The target is the addiction module toxin RelE from Candidatus Saccharibacteria.

Target sequence: MNYSRVPEFEKDVKALKKRVRSLEGDLERAKHLIEALYGHPDAGQAEFKKLFLAGKKATVLTKTGAVEVVKMRLDTDTDSYRGKLRLVFAVAVDKAEVSFIELYSKNDKPREDQRRLRRYDA

Starting binder sequence: SKELEALVEFVLEEAEERGDENLAQKAVDSFVKSAQKNGKDPEEIQRRKKELTKAIKEEKKERAAKQ

Computed backbone of the complex, before any changes:
Amino acid sequence: MNYSRVPEFEKDVKALKKRVRSLEGDLERAKHLIEALYGHPDAGQAEFKKLFLAGKKATVLTKTGAVEVVKMRLDTDTDSYRGKLRLVFAVAVDKAEVSFIELYSKNDKPREDQRRLRRYDA
Amino acid sequence: SKELEALVEFVLEEAEERGDENLAQKAVDSFVKSAQKNGKDPEEIQRRKKELTKAIKEEKKERAAKQ
Repeated sequence: MNYSRVPEFEKDVKALKKRVRSLEGDLERAKHLIEALYGHPDAGQAEFKKLFLAGKKATVLTKTGAVEVVKMRLDTDTDSYRGKLRLVFAVAVDKAEVSFIELYSKNDKPREDQRRLRRYDA
Repeated sequence: SKELEALVEFVLEEAEERGDENLAQKAVDSFVKSAQKNGKDPEEIQRRKKELTKAIKEEKKERAAKQ
């Protein structure tokens, strides 16, 4: 799949890198998981995606046409941020595209910025 | 592969969080059952099942070595 970062996400990473030393490695592991769940759309793979979306790991924020916007817990090797990081991405499986939209810590704010999601409302 | 490693790590972590030691096996069994129901190639199903089973075993071994 083709991965991209929106400009706002790049700013999020820059701001959090100072506090989360493992961040780029944490994001790389998340990208591998996203690839495993969305990159091979055979019938059996859907069972793992169901498990991913059914628990505390991730939730669908919005689904419009062929695009699904997902918020997931981002695992981290930086102990002080365990359980605190959230990663928001948009996936268009038919186009093999993933956009990273937002990265935040629950220490800074309770939820995602709804203004970033408005591009997926139409 | 890195994707397979990430998937297996996720499934084992979810198993711990839910307290379901059989979750990984249940997920593999559900994968096989779904693929068979959708008429997928039996050889490909078996290859993928073996990949998943081997990766689960290796990840469990690595976790045991770390205590």

All structures and binding outcomes described here are computed, not measured.

## Candidate 1

For E to P at position 3, the model predicts essentially unaltered binding. In the binder's first helix, E3 hydrogen-bonds to target H32 and lies against E35 and A36. Proline keeps the packing but loses the hydrogen bond, which therefore seems dispensable. The starting design is retained.

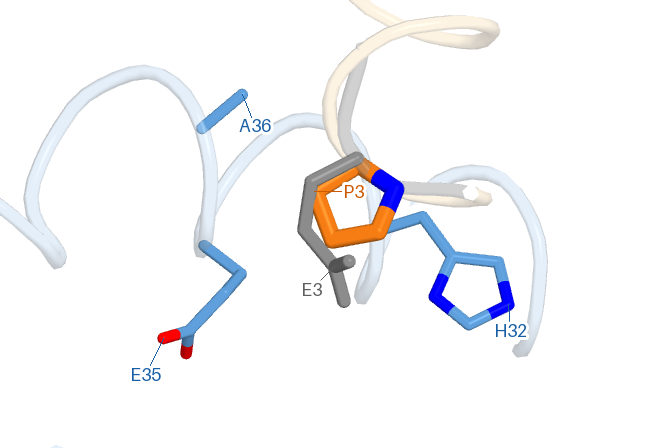
E to P at position 3 beside target H32, E35 and A36, with the old side chain gray, the new one orange and target residues blue. Only one of the repeated predictions is pictured each time, with dashes for its possible hydrogen bonds; the text counts only contacts that most of the models share.

## Candidate 2

In silico, L to Y at position 7 with V to E at position 11 should sharply lower affinity. Both original side chains, in helix 1, rest on target F48, and the variant cannot be docked with confidence. A bulkier ring and a charge may each disturb this nonpolar patch, but their effects cannot be separated. Both mutations are dropped.

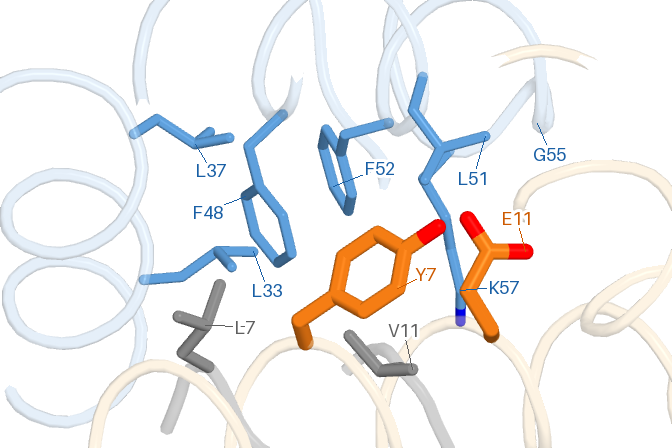
L to Y at position 7 and V to E at position 11, near target F48, L51 and F52.

## Candidate 3

Predicted affinity following A to E at position 27 turns out much lower. A27, in helix 2, also touches target F48, and again no reliable complex emerges. A carboxylate is probably costly to bury against an aromatic ring, especially near the acidic target E47. Alanine stays.

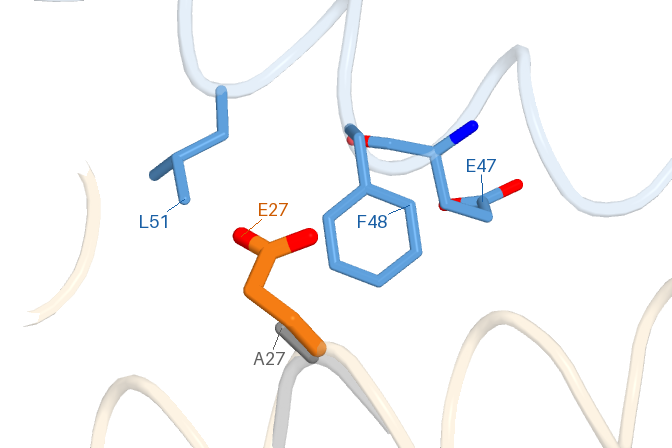
A to E at position 27, laid onto the earlier design's pose, with target E47, F48 and L51.

## Candidate 4

The model output for E to D at position 13 is improved binding. E13, in helix 1, sits near the like charge of target D75, and so does D13. The shorter side chain might ease the repulsion, but the contacts do not explain the gain. This becomes the best design so far.

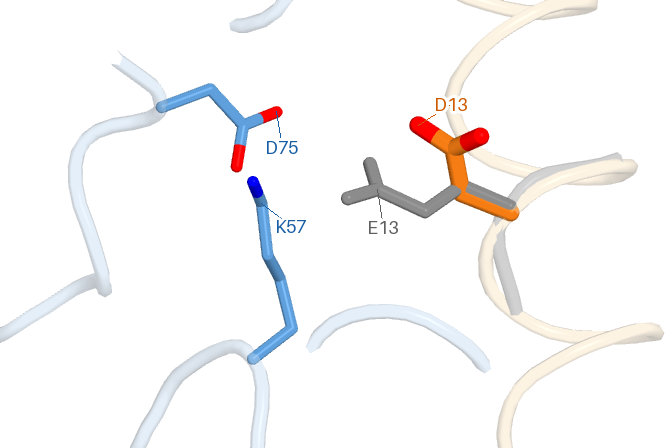
E to D at position 13, with target K57 and D75.

## Candidate 5

In silico, K to P at position 2 should not appreciably alter affinity. Lysine and proline both lean on target H32, suggesting that this contact needs no positive charge. Proline is also generally tolerated in the first turn of a helix. The mutation is not kept.

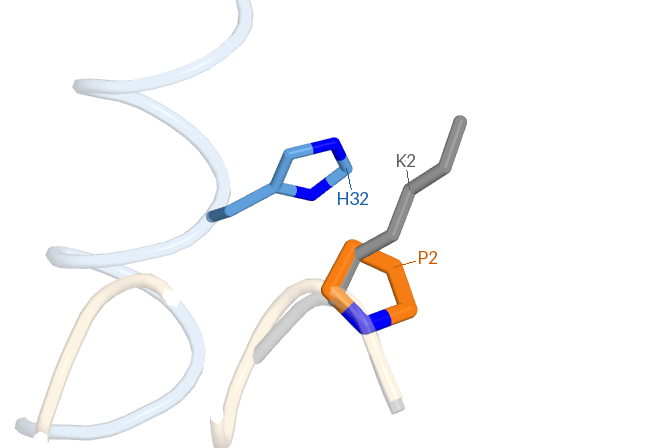
K to P at position 2 beside target H32.

## Candidate 6

Computed affinity following L to D at position 23 and S to H at position 30 is far lower. Both lie in helix 2. L23 packs against target L51, whereas aspartate makes no lasting contact. H30 touches target E47, as serine does. The lost hydrophobic contact is the likelier cause, though neither mutation is tested alone. Both are discarded.

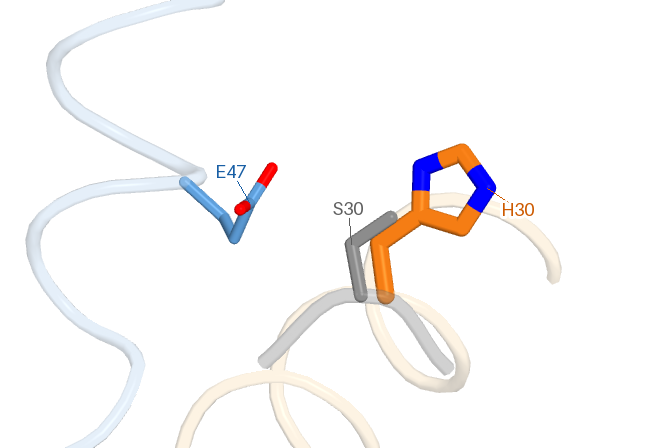
S to H at position 30 beside target E47.

## Candidate 7

For E to W at position 14, the model predicts severely impaired binding. E14, in helix 1, lies against target L51. Tryptophan keeps that contact and reaches target loop residues G55 and K56, so the added contacts do not account for the loss. The large ring may fit poorly beside the loop. E14 remains.

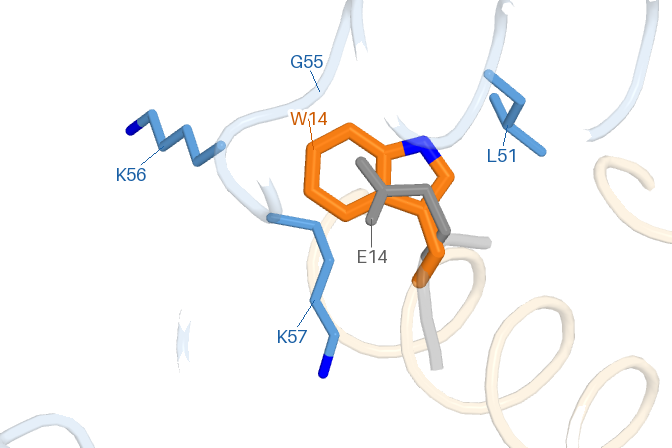
E to W at position 14, with target L51, G55, K56 and K57.

## Candidate 8

In silico, R to T at position 48 should leave affinity about the same. From helix 3, binder R48 only grazes target D42 and Q45. Threonine makes no stable contact, while binder K40 gains a salt bridge to D42. The arginine appears peripheral, and the mutation is not adopted.

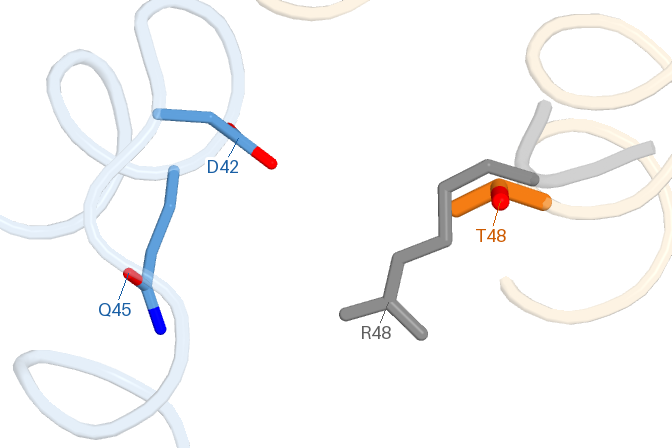
R to T at position 48, with target D42 and Q45.

## Candidate 9

Predicted affinity following K to N at position 2 and E to W at position 3 turns out lower. N2 still touches target H32. W3 gives up the hydrogen bond to H32, keeps E35 and A36, and adds target H40. Elsewhere, binder L7 gains target A36, while binder E14 loses target L51. Since proline forgoes the same hydrogen bond harmlessly, a shift of helix 1 is a more plausible explanation. Neither mutation is kept.

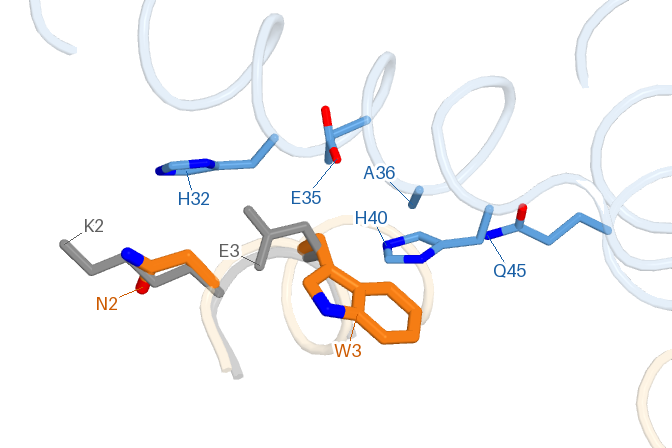
K to N at position 2 and E to W at position 3, near target H32, E35, A36 and H40.

## Candidate 10

The model output for S to K at position 34 is virtually unchanged binding. S34, in helix 2, hydrogen-bonds to the backbone of target A43 and touches E47. Lysine loses the bond and lies along A43, G44 and E47, perhaps an even trade. Serine is retained.

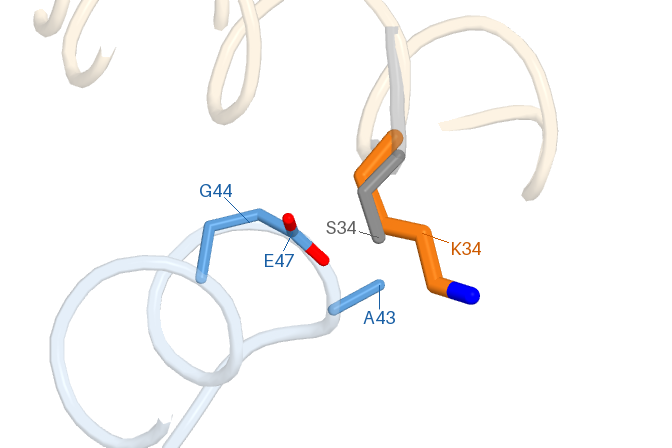
S to K at position 34, with target A43, G44 and E47.

## Candidate 11

In silico, F to L at position 10 with L to V at position 23 should lower affinity. F10, in helix 1, spans target L33, L51, F52 and K57, and leucine no longer reaches L51. V23 still meets L51. Binder A27 loses target F48, although binder L7 and E17 pick up target A36 and K56, respectively. Together, the smaller side chains probably fill the hydrophobic surface less well. Both are rejected.

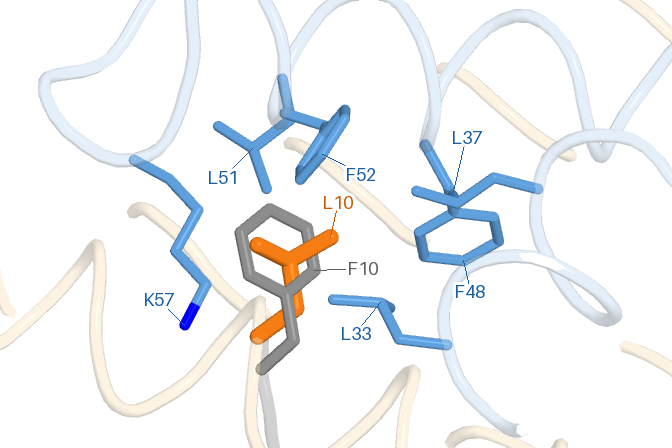
F to L at position 10, among target L33, F48, L51, F52 and K57.

## Candidate 12

Computed affinity following E to P at position 3 and A to M at position 27 is higher. P3 again packs against target E35 and A36 without the hydrogen bond. Where alanine touches only target F48, methionine extends across E47, F48 and L51.

Because P3 alone is neutral in the starting design, M27 is the probable source of the gain, though it is not tested separately. Set beside the glutamate of candidate 3, this suggests that the site accepts a longer side chain if it is nonpolar. Both mutations join D13 in the best design so far.

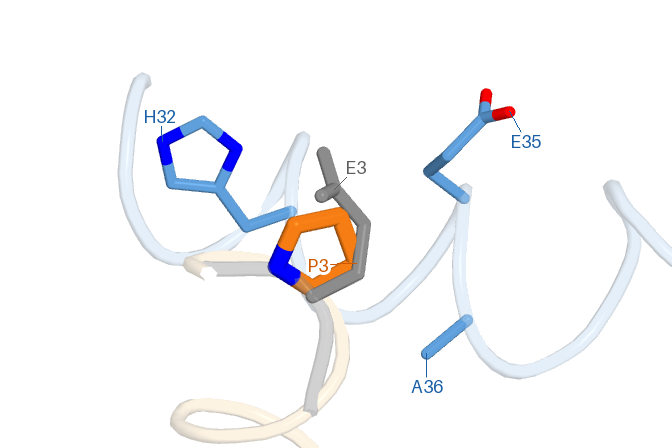
E to P at position 3, with target H32, E35 and A36.

## Candidate 13

For K to P at position 2, now next to P3, the model predicts much the same binding. Proline again preserves the contact with target H32, and the new neighbor appears to make little difference. K2 stays.

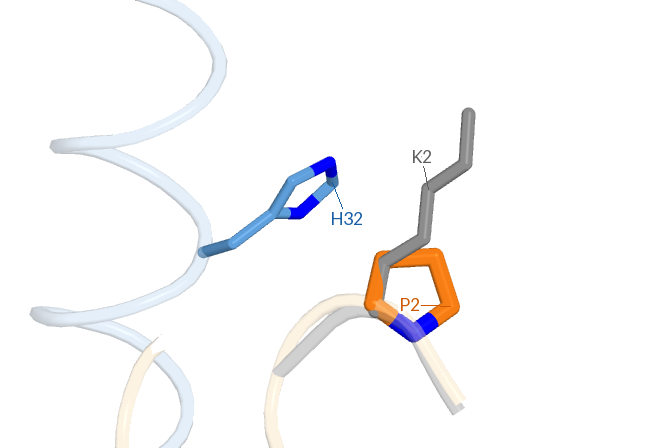
K to P at position 2 against target H32.

## Candidate 14

In silico, K to P at position 2 with S to R at position 30 should have little effect on affinity. P2 retains target H32. R30 packs against target E47 like serine, with no salt bridge despite the opposite charges. This tolerance of bulk strengthens the suspicion that D23 causes the loss in candidate 6. Neither mutation is carried forward.

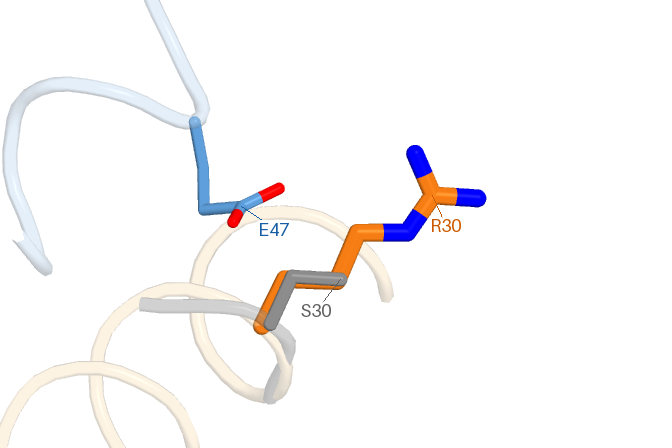
S to R at position 30 beside target E47.

## Candidate 15

Predicted affinity following K to L at position 40 turns out about the same. This binder loop lysine only brushes target D42 and A43. Leucine settles against D42, but a nonpolar group probably gains little from an acidic neighbor. The lysine is kept.

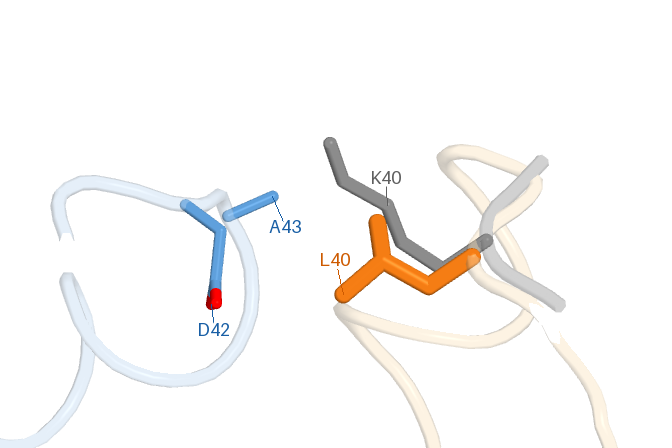
K to L at position 40, with target D42 and A43.

## Candidate 16

The model output for K to P at position 2 with E to P at position 21 is essentially unaltered binding. P2 touches target H32 as before. Position 21 lies in a binder loop, where neither side chain engages the target consistently. Neither mutation is adopted.

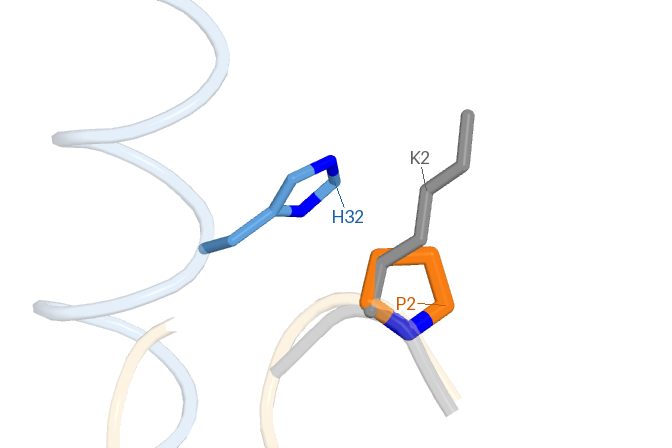
K to P at position 2, shown with target H32.

## The design and its target

The best design overall is candidate 12, which carries P3, D13 and M27. It has a confidently modelled interface and is predicted to bind better than the starting design.

Final binder sequence: SKPLEALVEFVLDEAEERGDENLAQKMVDSFVKSAQKNGKDPEEIQRRKKELTKAIKEEKKERAAKQ

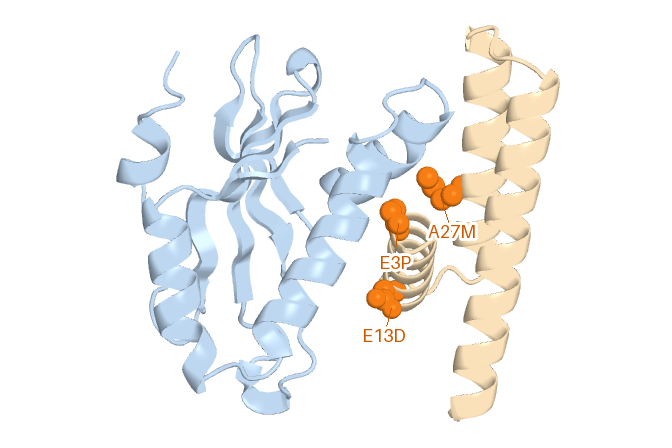
The whole final complex, with the target pale blue, the binder pale orange and the side chains that differ from the start as orange spheres.

The predictions favor a binder that covers the target's hydrophobic surface around L33, F48, L51 and F52. Binder L7, V11, F31 and L52 gather around F48, while F10 and L23 meet L51 and M27 touches both. The favored side chains are aliphatic at 7 and 11, phenylalanine at 10, leucine at 23 and methionine at 27, although these preferences rest largely on paired mutations. Positions 31 and 52 are untested.

At the rim, the predictions prefer aspartate to glutamate at 13, near target D75, and the final model has a salt bridge from binder E17 to target K56. Positions 2, 3, 21, 30, 34, 40 and 48 each tolerate at least one substitution. The predictions argue against acidic residues at 11, 23 or 27, smaller side chains at 10 and 23 together, and tryptophan at 14. Large rings at 3 and 7 are also suspect, though each appears only alongside another mutation.